# Side-chain changes in a minibinder against an Hpt domain-containing protein

Target, from an unclassified Psychrosphaera: MAIDGISQIDGFDTGLGIKNCMDDESLYLSIVGMYVTQLKQNVIDLQAQFDLSDWESYGKTCHSIKGASASVGAVKIQQESSVLEAAGKNSDELTISDLHNEFLQLLSTTYEALESL

Starting binder, 74 residues: SLEELVEGLEKAATRHPSPLALDAVREVKRLAAAGDLDGIARHVERKLREFGPAEAMFKPHAETFLRKVNELRQ

The two are predicted to dock like this:
Amino acid sequence: MAIDGISQIDGFDTGLGIKNCMDDESLYLSIVGMYVTQLKQNVIDLQAQFDLSDWESYGKTCHSIKGASASVGAVKIQQESSVLEAAGKNSDELTISDLHNEFLQLLSTTYEALESL
Amino acid sequence: SLEELVEGLEKAATRHPSPLALDAVREVKRLAAAGDLDGIARHVERKLREFGPAEAMFKPHAETFLRKVNELRQ
Repeated sequence: MAIDGISQIDGFDTGLGIKNCMDDESLYLSIVGMYVTQLKQNVIDLQAQFDLSDWESYGKTCHSIKGASASVGAVKIQQESSVLEAAGKNSDELTISDLHNEFLQLLSTTYEALESL
Repeated sequence: SLEELVEGLEKAATRHPSPLALDAVREVKRLAAAGDLDGIARHVERKLREFGPAEAMFKPHAETFLRKVNELRQ
């Protein structure tokens, strides 16, 4: 069902995610559903911010992704968003340009996998 | 335990910060130090009514926290 399916997604630690949800599986599943919705909007926002070279907003969007990823145990996205958050804060456009497309692909692949469950 | 629940709520507010979420946790911690479970429940119920879009990701954590606090009160 949903927990076992989520555990099969690369970069998810559902044990950590459930622990971060007070050991409550129902809360965890609710938060995962909200995560899917957030990631869809984040992909749109990050592309717009990248196109506008709005690195401050880019970093803030990555900060939000980092917090949501921590809650669900999406440790790979959490780690990559942390790098990009720092890059946005420092206006490090070379780092952002190097990672942007693969990061958006990771986000999109992730929410598609979660939706297929 | 109440201590574990408060820690979990505080960590959730750190992951999904907003002025209202952080304020709610600060007061919960004060009431928990006084052992005031009824005060915690009333405070969280009030804060849940004040939450808006900025608290969307935090709100389910606060709702679950309140349910578990109410179980301790029974």

The target site comprises helical residues N20, L27, I31, M34, Y35, Q38, G67, A68, A70 and S71, and loop residues C21, M22 and D24. The binder meets it with helix 1, the following loop and helix 4.

All structures and outcomes here come from computation, not experiment. Each mutant is compared with its parent, the best design so far.

## P60I and H61K

If these changes are made, does predicted binding suffer?

Result: Yes, severely. In the parent's helix 4, P60 rests on target I31 and M34, and H61 on C21, L27 and I31. The mutant cannot be placed reliably. A charge at 61 may suit this hydrophobic patch poorly, but the two effects cannot be separated.

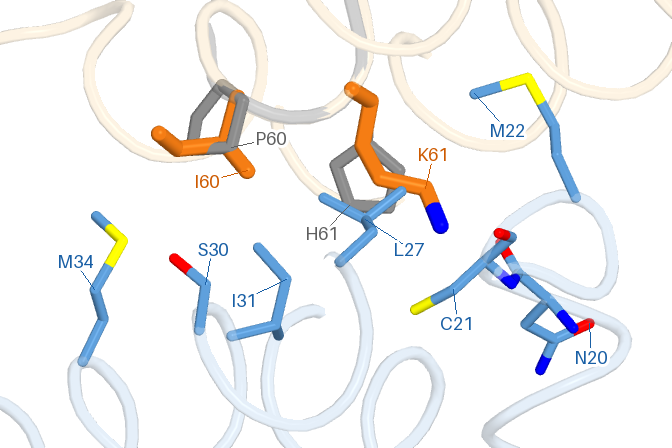
H61K and P60I are overlaid on the parent's pose, with old side chains gray, new ones orange and target residues, including C21, L27, I31 and M34, blue. In every panel, a dashed line is a polar contact in that particular model; a bond that most other predictions lack is treated as absent in the text.

## F65Y and K68Q

After this pair of changes, does modelled binding go down?

Result: Yes, it falls sharply. On the parent's helix 4, F65 lies against target M22 and K68 forms a salt bridge with D24. The mutant has no dependable pose, possibly because it loses that charge pair or brings a hydroxyl near the methionine.

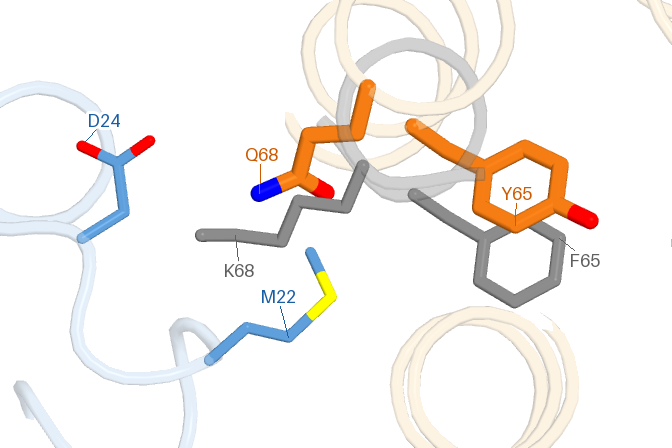
K68Q and F65Y are shown with target M22 and D24.

## R15S and T64I

With these swapped in, is the binder expected to hold on differently?

Result: Yes, its predicted hold is far weaker. The parent's R15, in helix 1, spans target N20, G67, A70 and S71, hydrogen-bonding to S71 and the N20 backbone. Its T64 meets target M22, D24 and L27. No convincing bound arrangement emerges, and serine may be too short to replace arginine.

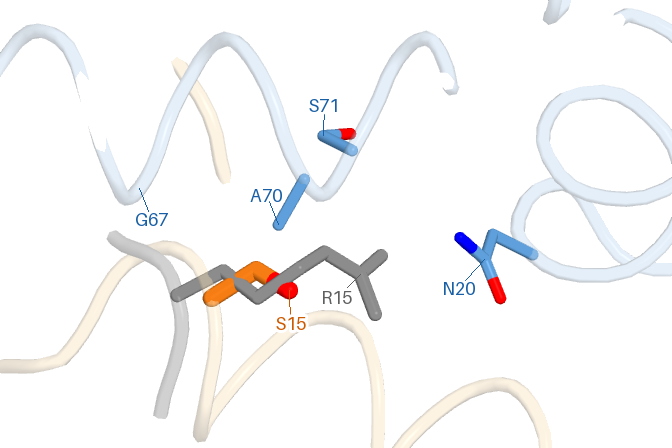
R15S is shown with target N20, G67, A70 and S71.

## R15F and H61F

Can this mutant be ordered without expecting a loss of binding?

Result: Yes, predicted binding improves greatly, and it becomes the parent. Binder F15 covers the same target residues as arginine, without the hydrogen bonds. F61 keeps target C21, L27 and I31 and adds M22. Elsewhere, binder K11 gains a hydrogen bond to target N20, and H16 settles against S71. Nonpolar rings plausibly suit both patches, though neither change can be credited alone.

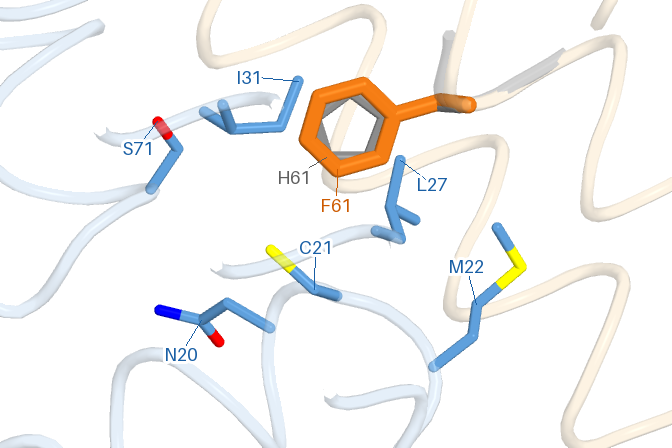
H61F is shown among target C21, M22, L27 and I31.

## K11Q and A56E

If adopted, are these changes worth keeping for binding?

Result: Not especially; predicted binding barely moves, so the parent stays. In helix 1, Q11 gives up lysine's hydrogen bond to target N20, while E56 in helix 4 only grazes M34, as alanine does. Binder H16 also loses its packing against target S71. The N20 hydrogen bond appears dispensable.

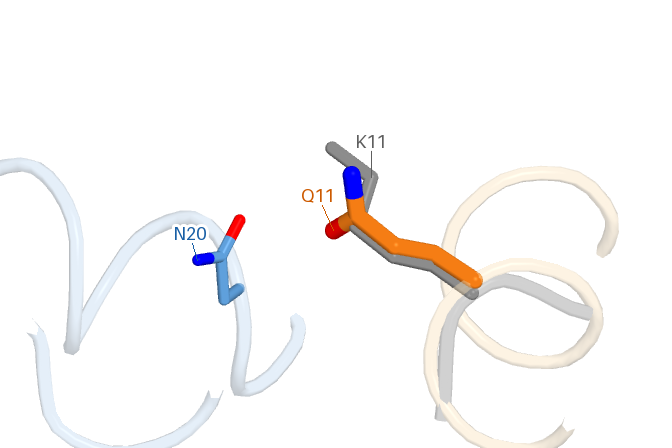
K11Q is shown beside target N20.

## K11N and T64Y

Would modelled binding suffer with these two changes?

Result: Yes, it would. Binder N11 still hydrogen-bonds to target N20 but no longer packs against it. Y64 keeps threonine's partners and adds a hydrogen bond to target D24. However, binder F65 leaves M22, R67 loses a salt bridge to D24, and K68 loses its packing there. The bulky tyrosine may displace its neighbours.

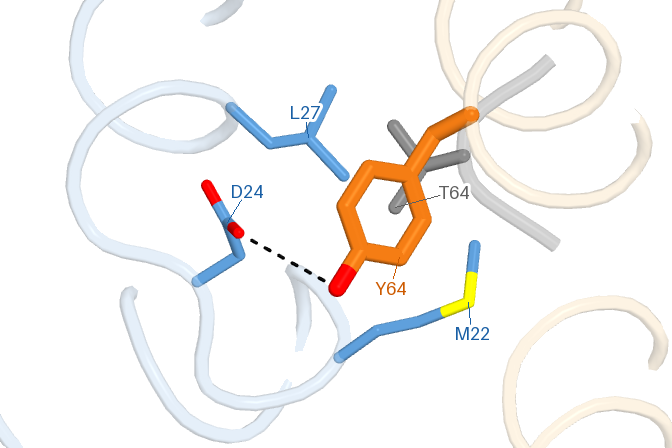
T64Y is shown with target M22, D24 and L27.

## K11R and F61H

Does computed binding fall once these changes are in place?

Result: Yes, it falls. Binder R11 merely brushes target K19 and N20, H61 gives up M22, and H16 stops packing against S71. Since the K11Q mutant tolerates losing the N20 hydrogen bond, the return to a more polar ring at 61 is the likelier cause.

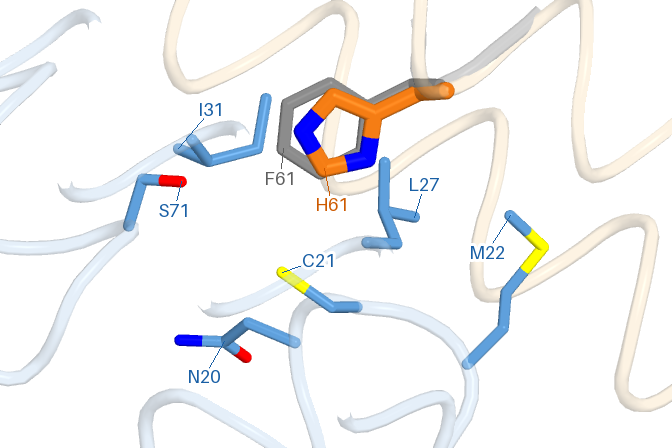
F61H is shown among target C21, M22, L27 and I31.

## L5K and A56G

Does this pair alter the binder's predicted grip?

Result: Not really, and the parent stays. In helix 1, K5 loses leucine's faint contact with target M22, while G56 still skims M34. Binder M57 gains target A68, as H16, T64 and K68 lose packing against S71, M22 and D24 respectively. Neither changed position seems central.

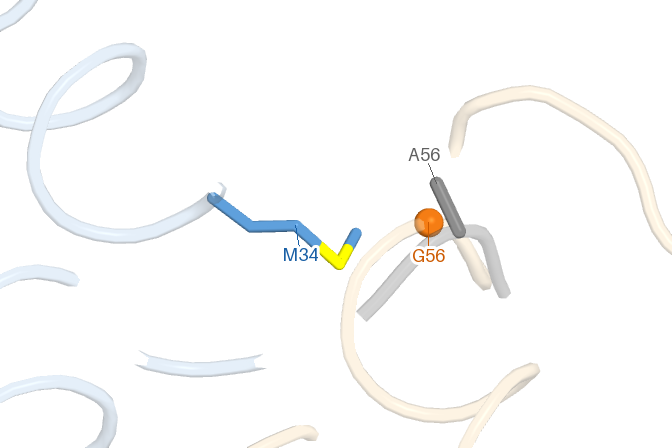
A56G is shown beside target M34.

## L9T and F15Q

Is this mutant safe to order, as far as binding goes?

Result: No, binding is predicted to drop. Position 9 in helix 1 hardly reaches target M22 with either side chain. Q15 retains target G67 and A70 and hydrogen-bonds to S71, but loses the ring's packing against N20 and S71; binder H16 also loosens from S71. Covering this surface seems to matter more than hydrogen bonding to it.

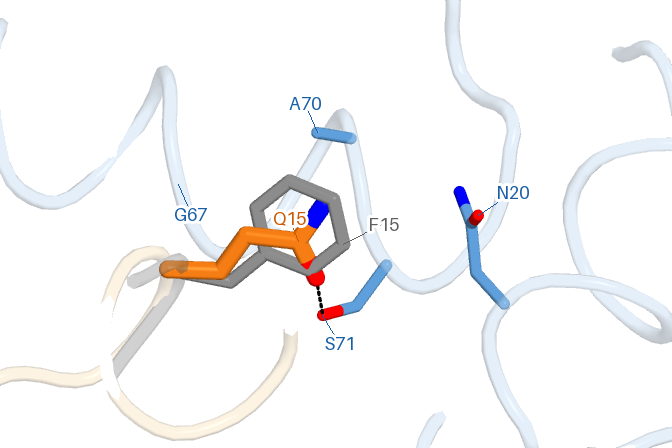
F15Q is shown with target N20, G67, A70 and S71.

## T64Y and K68F

Would these changes earn a place in the binder?

Result: No, modelled binding declines. Y64 again hydrogen-bonds to target D24, and again binder F65 loses M22 and R67 its salt bridge. F68 cannot replace lysine's charge pair with D24 and finds no lasting partner. The repeated losses suggest that tyrosine fits poorly at 64, though removing lysine may also contribute.

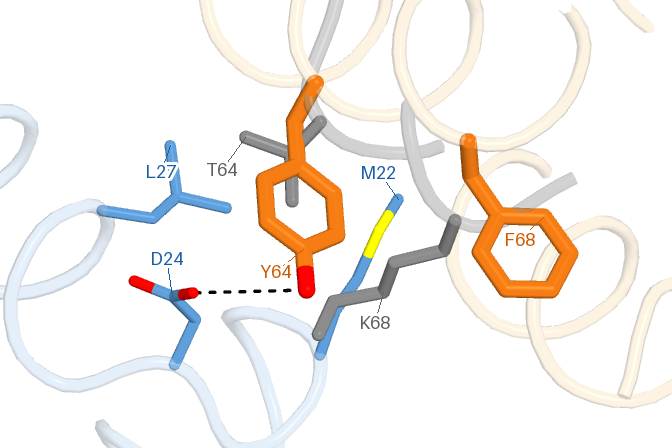
T64Y and K68F are shown with target M22, D24 and L27.

## G8Q and F61Q

If both glutamines are introduced, does predicted binding suffer?

Result: Yes, heavily. In helix 1, where glycine scarcely meets target M22, Q8 packs against it and hydrogen-bonds to D23 and the K19 backbone. Binder L9 also gains M22. But Q61 only skims the hydrophobic patch that phenylalanine fills, and binder K11, H16 and K68 lose packing. The new contacts apparently cannot make up for the missing ring.

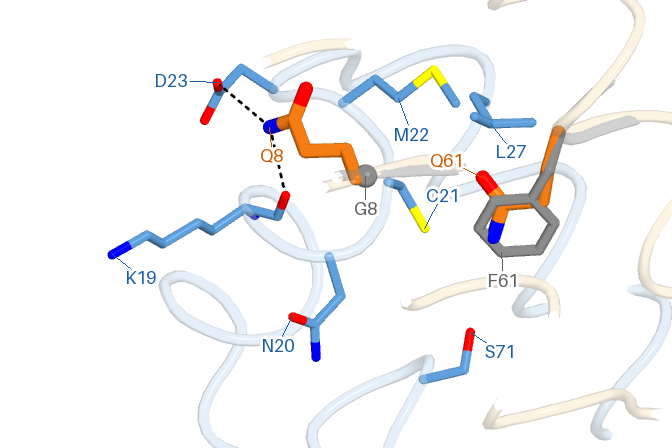
F61Q and G8Q are shown with target K19, C21, M22, D23 and L27.

## H16F and P60A

After these changes, does computed binding go down?

Result: No, it goes up, and this mutant becomes the parent. In the binder's loop, F16 keeps histidine's packing against target A68 and S71 without the hydrogen bond. A60 gives up proline's packing against I31 and M34, only grazing L27 and I31. The contacts alone do not explain the gain. Phenylalanine may be easier to bury, or alanine may favor the helix.

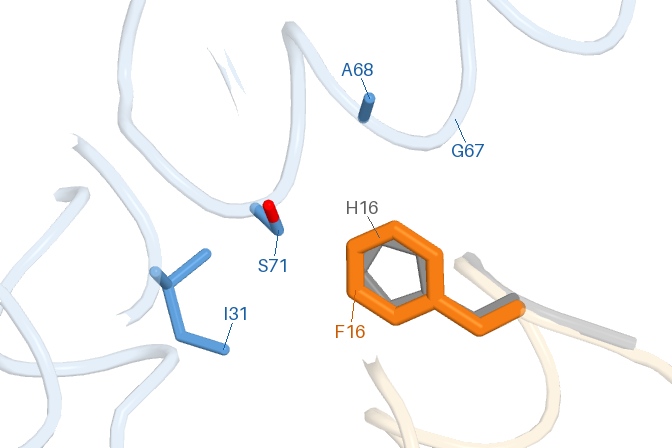
H16F is shown with target I31, G67, A68 and S71.

## F15W and L20G

With this pair swapped in, does the modelled hold change?

Result: Not really, so neither change is kept. W15 covers target N20, A70 and S71, as F15 does in this parent, and adds G67, while binder K11 loses its hydrogen bond to N20. Binder position 20, in helix 2, stays off the interface. A larger aromatic ring seems acceptable at 15.

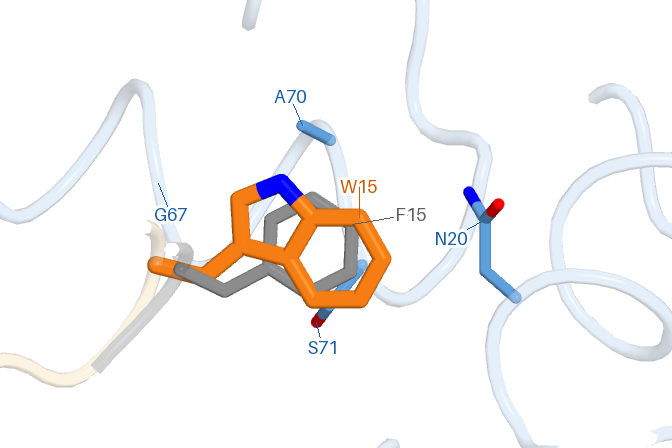
F15W is shown with target N20, G67, A70 and S71.

## E10D and M57F

Can these be ordered without a predicted loss of binding?

Result: Yes, binding is expected to hold steady, and the parent stays. Position 10 in helix 1 has no stable target contact either way. In helix 4, F57 keeps methionine's contacts with target I31 and M34 and extends to Y35 and Q38. That wider reach brings no evident benefit.

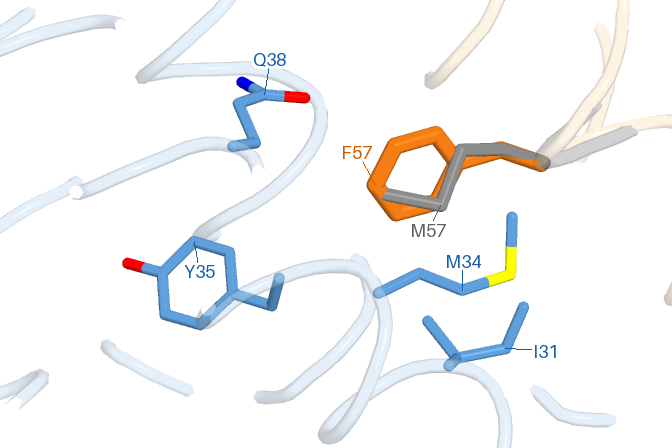
M57F is shown with target I31, M34, Y35 and Q38.

## R30A and A54K

Is this pair worth adopting for the sake of binding?

Result: Not especially; predicted binding is about the same, and neither change is kept. Binder positions 30, in helix 2, and 54, in a loop, make no sustained contact with the target before or after, which probably explains the tolerance.

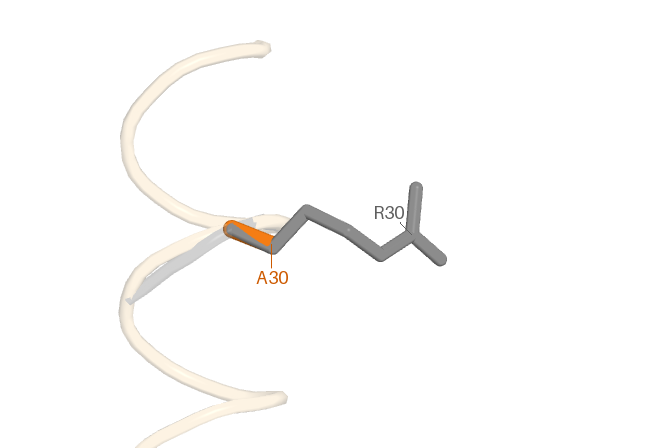
R30A is shown with no target residue near enough to draw.

## F15A and R67P

Would computed binding suffer from these changes?

Result: Yes, it weakens. A15 reaches only target G67, losing the ring's contacts with N20, A70 and S71, and binder K11 loses its hydrogen bond to N20. Binder P67 drops arginine's slight contact with target D24. The smaller side chain at 15 is a plausible cause, but proline may also distort helix 4.

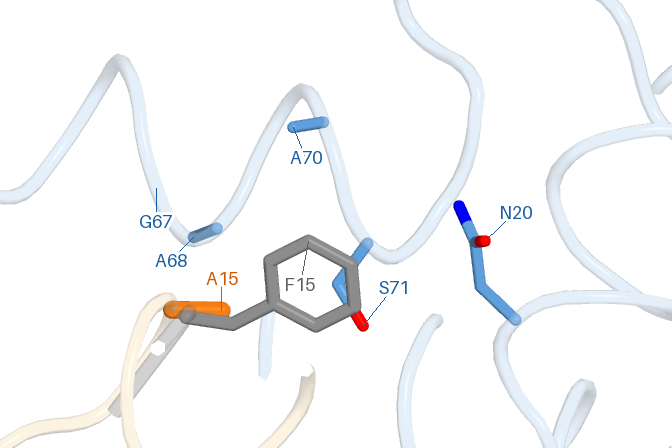
F15A is shown with target N20, G67, A68, A70 and S71.

## A60Y and F61V

Does predicted binding go down with this pair?

Result: Yes, it does. Y60 reaches target S30 and M34, which alanine does not, but V61 retains only L27, losing C21, M22 and I31. Valine is hydrophobic yet probably too small, and added bulk next door does not rescue the mutant.

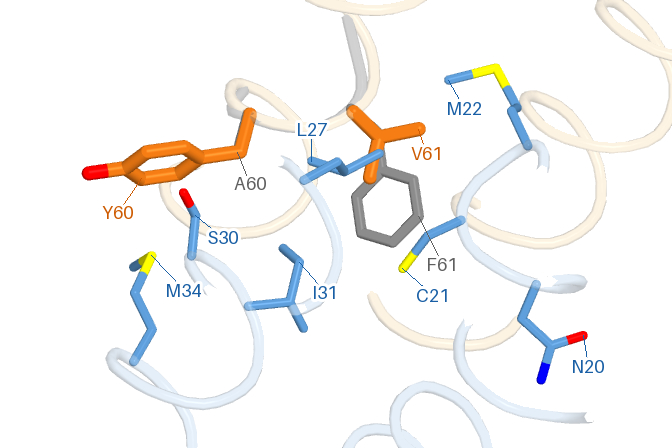
F61V and A60Y are shown with target C21, M22, L27, S30, I31 and M34.

## The final design: R15F, H16F, P60A and H61F

The best design overall: SLEELVEGLEKAATFFPSPLALDAVREVKRLAAAGDLDGIARHVERKLREFGPAEAMFKAFAETFLRKVNELRQ

It is predicted to bind far better than the starting binder, and its interface is modelled with confidence.

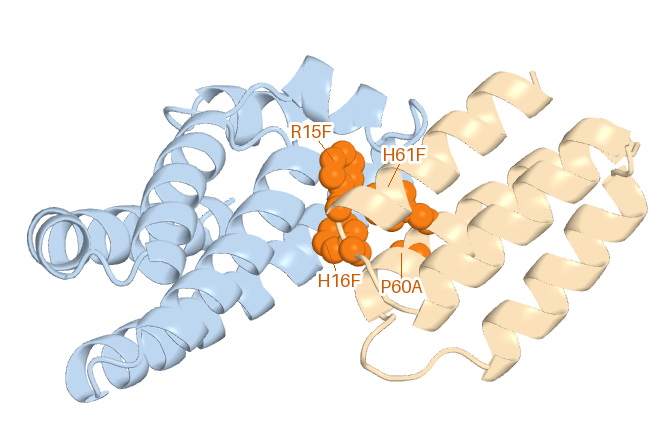
The whole final complex is shown with the target pale blue, the binder pale orange and side chains that differ from the start as orange spheres.

## What this target wants from a binder

The predictions favor aromatic side chains at binder positions 61 and 15. At 61, phenylalanine covers target C21, M22, L27 and I31, and designs with smaller, polar or charged residues there fare worse. At 15, phenylalanine or tryptophan covers target N20, A70 and S71, whereas serine, alanine and glutamine accompany losses. Phenylalanine at 16, against target A68 and S71, is favored together with alanine at 60. Because the changes come in pairs, each single-position preference is an inference.

Around this core, the predictions favor keeping binder T64 and F65 against target M22, a positive K68 beside target D24, and methionine or phenylalanine at 57 over target I31 and M34. They argue against tyrosine at 64, possibly against proline at binder position 67, and against trading aromatic packing for extra hydrogen bonds.